# A nanobody and an envelope stress protein: reading the interface

The target is an Asp23/Gls24 family envelope stress response protein from Boudabousia liubingyangii.

Target sequence: MAARAMNNTVRAATAEAFEVPTAAVSVSMQQDEAPLHVRVTTALPDKALASGTDLVTVLTTKRAALQPRLTHLLGAEVGTLDLTVASIYHPHEKEVTPTQRNRVE

Starting nanobody: EVKLVESGGGLVQPGGSLRLSCAASGSIFSFFQMGWYRQTPGKQRDLVADIYLGGYIRYGDSVKGRFTISRDNTKNTVYLQMNSLKPEDTAVYYCYGITQQARRYWGQGTQVTVSS

Computed backbone of the complex, before any changes:
């Protein structure tokens, strides 16, 4: 699998797992030989924090699910999956604030 | 070695105020998340408040409106202003920090006692 295709696969799978846009995900990995060492920087959606859990629990759970999925998708063993959270993603649309009159449009 | 050092605990009368501080020493990195849990004997630690590098804040239900968390990113320090203290706020308060890689650090705790 070409290096660009592997990076895109990791970005897409990570974005899906974290429920963030792919633009919020950056990937770096060594592609010479397995086991692969994959480094991912991602945003974390704000709803992941509103559940009363903490970042350690969220990332541990996500890593545990994502690492074997990447091994499957890439066709090569992922030896390490290093996740870094760079920001909080707010998926809120630009909805009308409470001070604006409601209109049937 | 990274250490979180709490200060500002003590004995205070009901209705009083205290300000807790927690500074990271020996650290050359910023924490993504910093905050406070508290624990009474025989119970699990409960979230008091935490604050994220981007300014997102959470409060426990029992302290909302009375406590205010803030951070000084240049000093890698988090503060907890506790107003309108009640006997139910009596606990050991633990500072914690979580790195961008989800590595957790705990302080040793500081006692807060609210009693007349």
């Amino acid at each position: 699998m070409a290096a660009r295709a592997m990076n895109n696969t990791v970005r897409a799978a990570t974005a899906e797992a974290f429920e963030v846009p792919t633009a919020a995900v950056s990937v770096s990995m060594q592609q010479d030989e397995a086991p692969l060492h994959v480094r991912v920087t991602t945003a974390l959606p704000d709803k992941a924090l509103a559940s009363g859990t903490d970042l350690v629990t969220v990332l541990t759970t996500k890593r545990a699910a994502l690492q074997p999925r990447l091994t499957h998708l890439l066709g090569a063993e992922v030896g390490t999956l290093d996740l870094t959270v760079a920001s909080i993603y707010h998926p809120h649309e630009k909805e009308v604030t409470p001070t604006q009159r409601n209109r049937v449009e | 070695e990274v250490k979180l050092v709490e200060s500002g605990g003590g004995l205070v009368q009901p209705g009083g105020s205290l300000r807790l501080s927690c500074a990271a020493s020996g650290s050359i990195f910023s924490f993504f998340q910093m905050g406070w849990y508290r624990q009474t004997p025989g119970k699990q630690r409960d979230l008091v408040a935490d604050i994220y590098l981007g300014g997102y804040i959470r409060y426990g239900d029992s302290v909302k409106g009375r406590f205010t968390i803030s951070r000084d990113n240049t000093k890698n320090t988090v503060y907890l202003q506790m107003n309108s203290l009640k006997p139910e706020d009596t606990a050991v308060y633990y500072c914690y920090g979580i790195t961008q890689q989800a590595r957790r650090y705990w302080g040793q705790g500081t006692q807060v006692t609210v009693s007349s």

The site combines the target's helical residues L49, L55, V56 and L59, a strand carrying T84 and V85, and loops bearing the acidic D54 and the hydrophobic I88. All three of the nanobody's binding loops, CDR1 to CDR3, reach it. Numbering is sequential along each chain and follows no antibody scheme.

The structures and effects on binding are a computer model's presumably sensible guesses, not measurements. Each round makes replacements in the reference, the best nanobody so far, and is judged against it.

## CDR1 and CDR3 over the helix and strand

Problem 1. What does Q33W, a bulky aromatic in CDR1, do to the starting design?

Solution. It comes out behind in the prediction. Q33 only grazes target D54 and L55, whereas W33 rests against target L49 and L55. But the nanobody shifts: its R58 now meets target L55, while its F32 loses target L55, S87 and I88. Making room for tryptophan seems to cost the neighboring phenylalanine much of its seat.

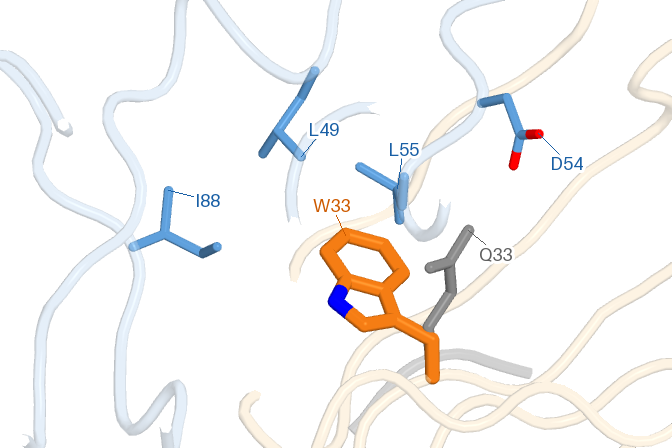
Q33W near target L49, D54, L55 and I88, with the old side chain gray, the new one orange and target residues blue. Here and below, any dashes link polar atoms that lie close in one sampled model; a bond that most other predictions lack is treated as absent in the text.

Problem 2. How does an aromatic fare in CDR3, with Q100Y?

Solution. This is a predicted loss. Binder Q100 lies against target T84 and V85, hydrogen bonding to the V85 backbone through both its own backbone and its side chain. The tyrosine variant cannot be placed reliably, so we can only infer that the ring is a poor substitute for the slender amide.

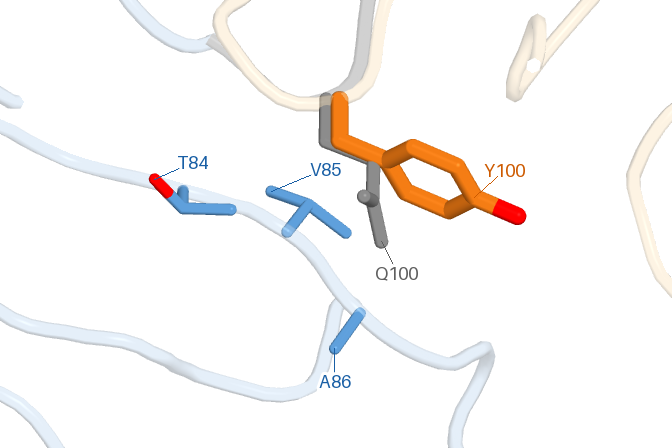
Q100Y beside target T84, V85 and A86.

Problem 3. F32M trades a CDR1 ring for a flexible hydrophobic chain. Which does the prediction prefer?

Solution. The ring, as methionine comes out behind. F32 spans target L55, V85, S87 and I88, and with M32 no dependable arrangement emerges. A broad, rigid face probably covers this patch better.

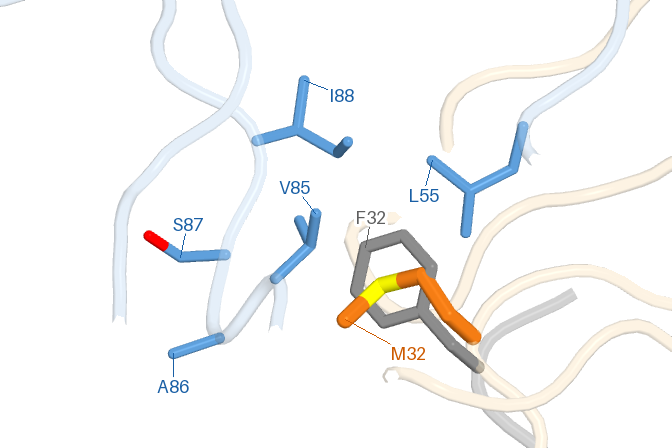
F32M among target L55, V85, S87 and I88.

Problem 4. What follows when R104L removes a positive charge from CDR3?

Solution. A large predicted loss follows. R104 forms a salt bridge with target D54 and leans on target V56. Leucine is hydrophobic but cannot pair with a carboxylate, which may be why the variant's placement is uncertain.

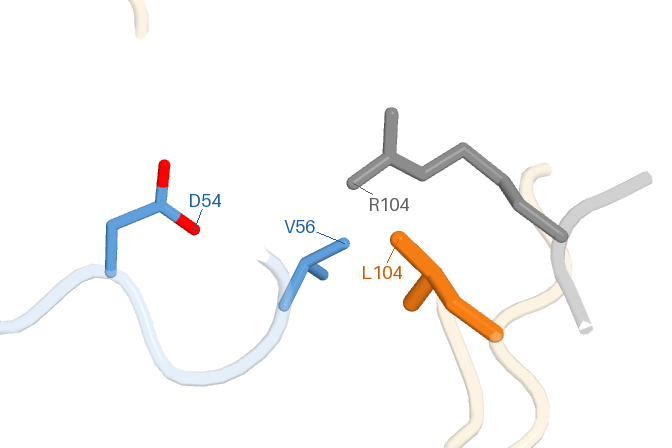
R104L with target D54 and V56.

Problem 5. And what if I98K adds a positive charge to that loop?

Solution. The design falls far behind in the prediction. I98 sits against target D54, L55 and V56, and the lysine variant has no trustworthy pose. Although an acid is nearby, burying a charge against leucine and valine is likely too costly.

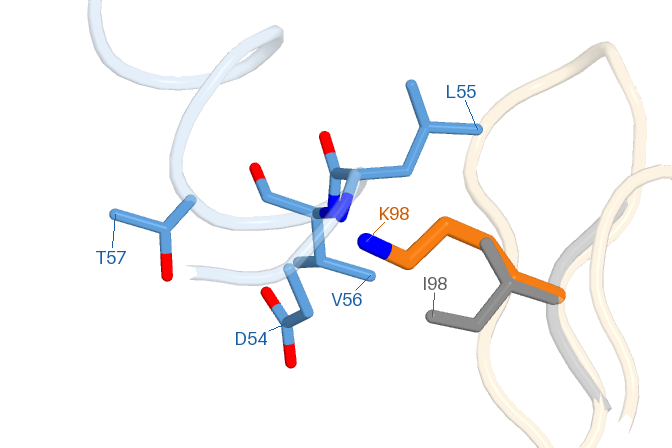
I98K laid onto the earlier design's pose, with target D54, L55, V56 and T57.

Problem 6. I98V shortens the same side chain by one carbon. Does that matter?

Solution. Yes, it is a predicted gain, and this design becomes the reference. V98 keeps target L55 and V56 but no longer presses on D54. Binder Q33 settles against target L55, while binder A102 leaves target L55 and V56. Valine may fit the hydrophobic surface without crowding the acid, though these mixed changes do not establish the cause.

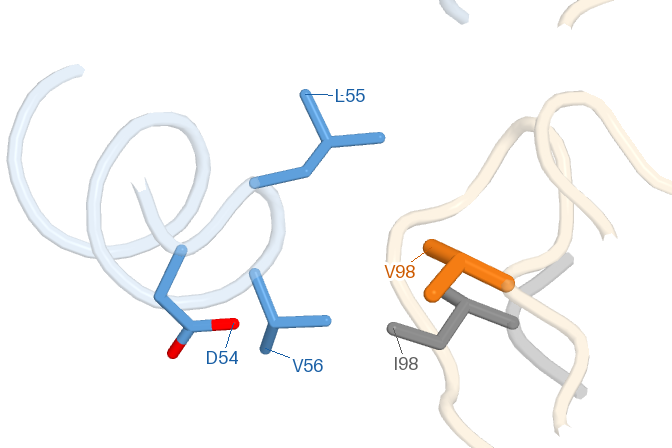
I98V against target D54, L55 and V56.

Problem 7. With V98 in place, what comes of R104Y, a neutral hydrogen bond donor in CDR3?

Solution. The predicted loss is large. Y104 still touches target V56 and hydrogen bonds to target D54, but the salt bridge is gone. Taken with the leucine result, this suggests that the charge itself matters.

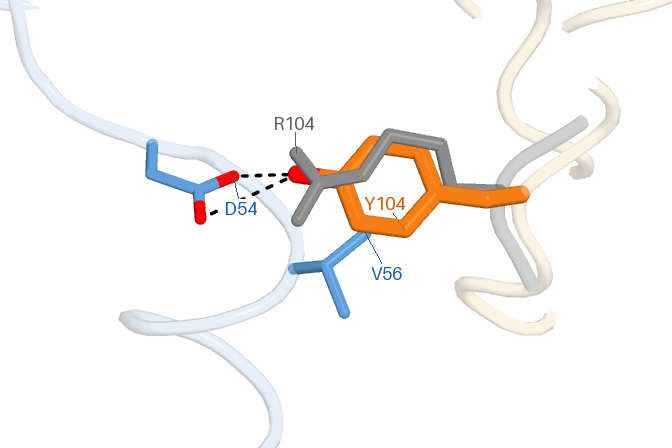
R104Y beside target D54 and V56.

Problem 8. Q100L puts a nonpolar side chain of similar size in glutamine's place. How does it compare?

Solution. It comes out far behind in the prediction. Leucine cannot make glutamine's side-chain hydrogen bond to the target V85 backbone. That is a plausible cause, but the modelled complex is too uncertain to show new contacts.

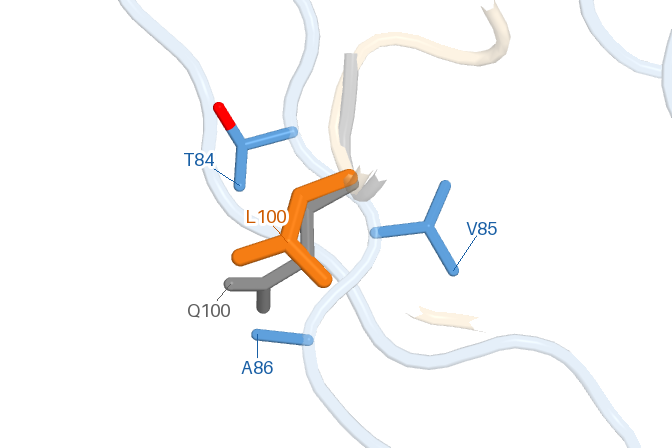
Q100L near target T84, V85 and A86.

Problem 9. Back in CDR1, what does the branched, hydrophobic Q33I bring?

Solution. It brings a large predicted loss. I33 contacts target L55, just as Q33 does in the reference. Around it, however, binder F32 and V98 lose that leucine while binder Y52 picks it up. As with tryptophan, the trouble may lie in disturbed neighbors.

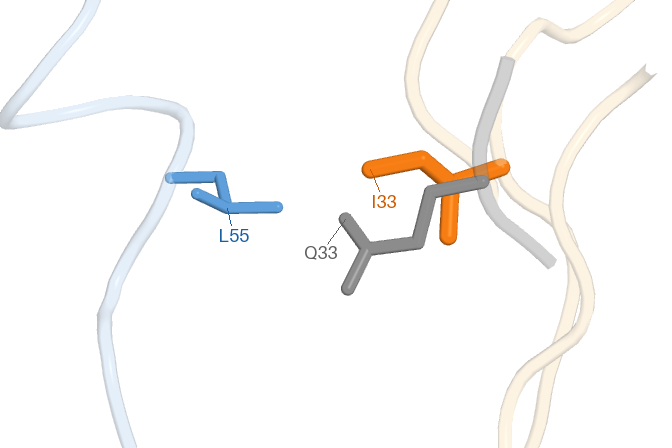
Q33I with target L55.

Problem 10. Methionine is unbranched and flexible. Where does Q100M land?

Solution. It lands far behind the reference in the prediction. M100 preserves the packing against target T84 and V85 and the bond between the two backbones. Only the side-chain hydrogen bond to the V85 backbone disappears, which points to glutamine's amide as the valuable part.

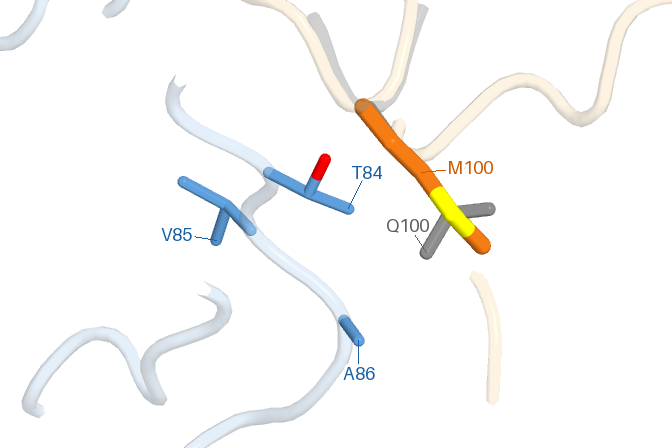
Q100M alongside target T84, V85 and A86.

Problem 11. What happens when CDR1 and CDR3 change together, in Q33M+Q100V?

Solution. The pair gives a predicted loss. M33 stays on target L55, and binder F32 gains target L44. V100 retains the strand packing and backbone pairing but lacks the side-chain bond to target V85, and binder Q101 loses its hydrogen bond to target T84. A poorer match to the strand is a reasonable reading, though the two replacements cannot be judged separately.

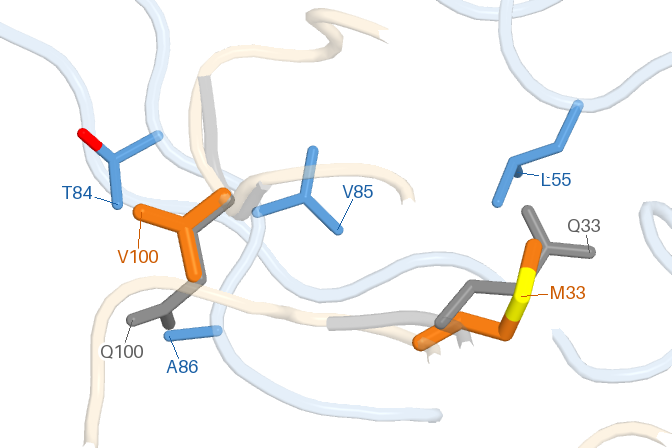
Q33M+Q100V with target L55, T84, V85 and A86.

## CDR2 and the surface around target L49

Problem 12. What is the effect of Y59N, which swaps a CDR2 ring for a small amide?

Solution. The prediction is about level, so the reference stays. Neither side chain holds a lasting contact with the target, which probably explains the indifference. Binder F32 picks up target L44, to no evident benefit.

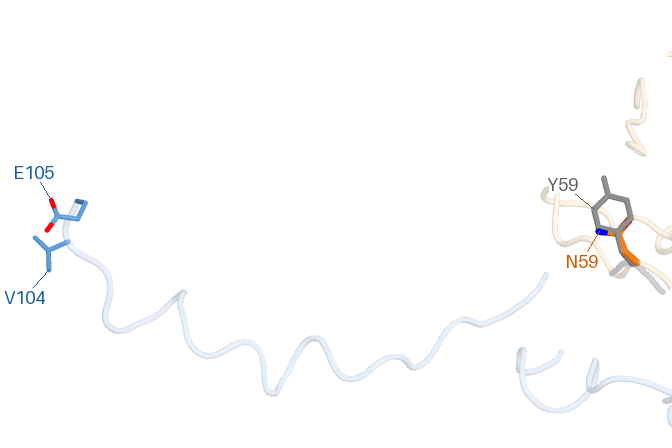
Y59N with target V104 and E105.

Problem 13. Next door, R58F exchanges a charge for a ring. Which way does the prediction move?

Solution. It hardly moves, and R58 is retained. In the reference, R58 hydrogen bonds to the backbone of target A50 and T53. F58 instead lies against target L49, A50 and the target's own Q100. Binder F32 gains target L44, binder L47 meets target S51, and binder Y56 hydrogen bonds to target H90, while binder V98 loses target L55. The new contacts appear to offset the lost ones.

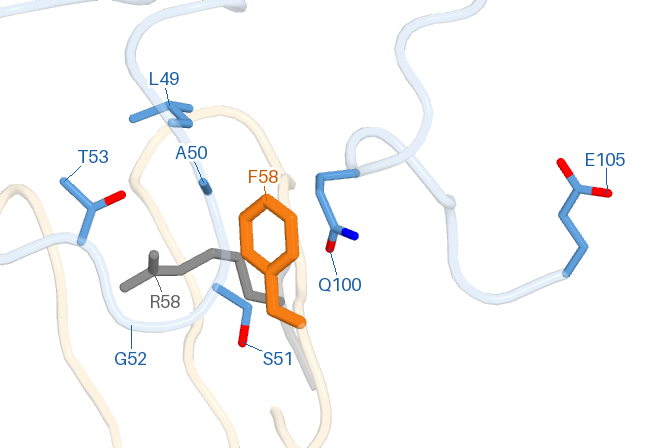
R58F near target L49, A50, S51, T53 and Q100.

## Across the three binding loops

Problem 14. How does the design respond to smaller side chains in CDR2 and CDR3, with L53S+R104V?

Solution. It drops far behind in the prediction. Binder L53 only brushes target I88, whereas R104 supplies the salt bridge to target D54. The variant has no reliable placement. Losing the charge fits the earlier results at 104, but a contribution from L53S cannot be excluded.

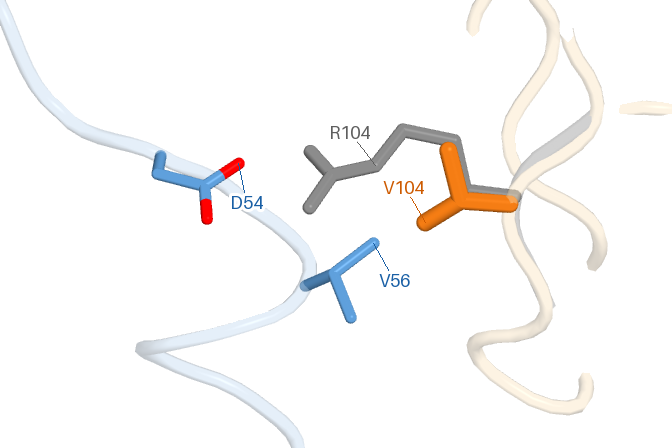
R104V laid onto the earlier design's pose, with target D54 and V56.

Problem 15. S30R+R58H adds an arginine to CDR1 and turns one in CDR2 into histidine. What is the net result?

Solution. The pair comes out ahead in the prediction, and both replacements enter the reference. Position 30 makes no steady contact before or after. H58 exchanges arginine's bonds to the backbone of target A50 and T53 for bonds to that of L49 and S51, and also nestles against those residues. Binder F32 gains target L44. Histidine may help by combining ring packing with hydrogen bonding, but neither replacement is tried alone, so the credit stays with the pair.

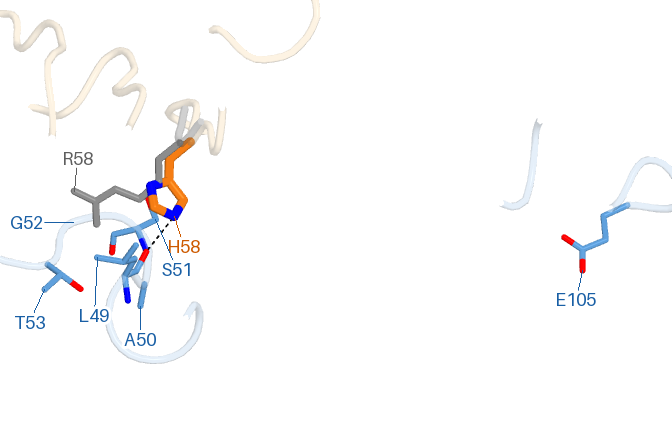
R58H beside target L49, A50, S51, G52 and T53.

Problem 16. Within CDR3, V98Y+Q100N enlarges one side chain and shortens another. What should we expect?

Solution. The result is a large predicted loss. V98 fits against target L55 and V56, and binder Q100 bonds to target V85, but the variant's contacts cannot be read with confidence. Tyrosine may crowd the helix, asparagine's amide may fall short of the strand, or both.

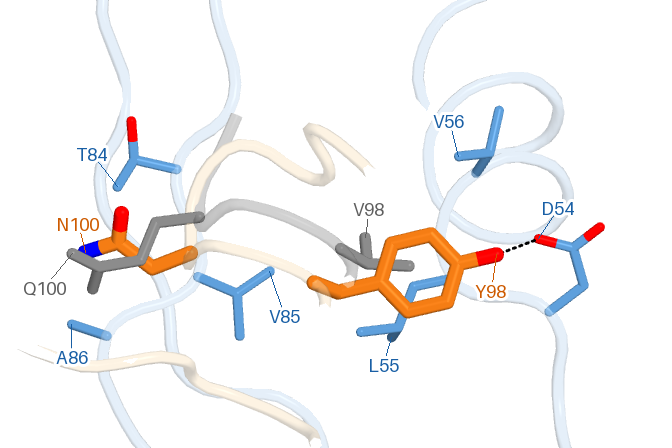
V98Y+Q100N with target D54, L55, V56, T84 and V85.

Problem 17. What does Y56L, aromatic to aliphatic in CDR2, do to the prediction?

Solution. It yields a predicted gain and is carried forward. L56 touches target L49 and I88, as Y56 does, and binder F32 now reaches target L49 too. The smaller leucine may suit these aliphatic partners while letting the phenylalanine settle closer.

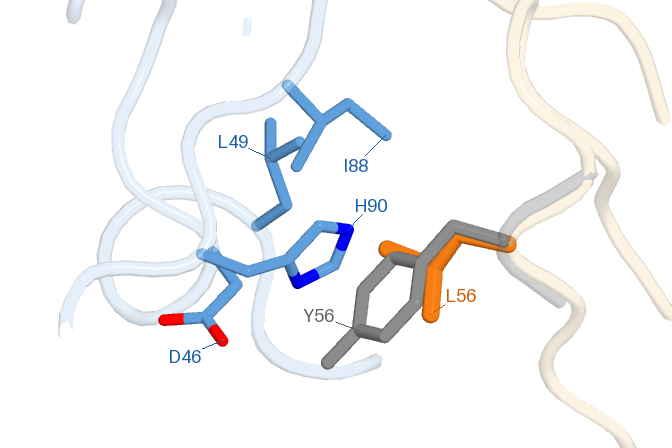
Y56L near target D46, L49, I88 and H90.

## The interface as a whole

The best design carries S30R+Y56L+R58H+I98V. It comes out far ahead of the start in the prediction, and its interface is modelled with confidence.

Final nanobody: EVKLVESGGGLVQPGGSLRLSCAASGSIFRFFQMGWYRQTPGKQRDLVADIYLGGLIHYGDSVKGRFTISRDNTKNTVYLQMNSLKPEDTAVYYCYGVTQQARRYWGQGTQVTVSS

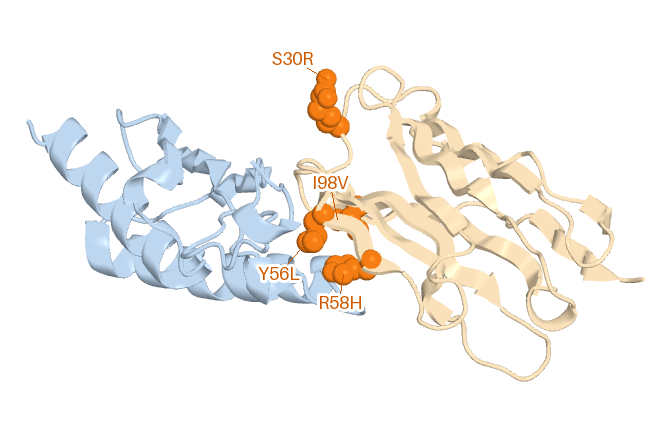
The whole final complex, with the target pale blue, the binder pale orange and the side chains that differ from the start as orange spheres.

What, then, does this target want? The predictions favor a hydrophobic center with specific polar contacts beside it. At the center, the binder's aromatic F32 covers target L44, L49, L55, V85, S87 and I88. Binder Y52 and the aliphatic L56 share target L49 and I88, while a small hydrophobic residue at 98, valine, suits target L55 and V56.

Among the polar positions, the predictions favor a positive charge at 104, where arginine pairs with target D54, and glutamine at 100 to bond with the target V85 backbone, alongside binder Q101 on target T84. Glutamine is also preferred at 33. Position 58 is more tolerant, with histidine favored in the company of R30.

The predictions argue against removing the charge at 104, the amide at 100 or the ring at 32. They also disfavor tryptophan or isoleucine at 33, and lysine or possibly a bulky ring at 98. Even beside this hydrophobic site, a more hydrophobic side chain tends to come out behind when it costs a key polar bond or unseats its neighbors.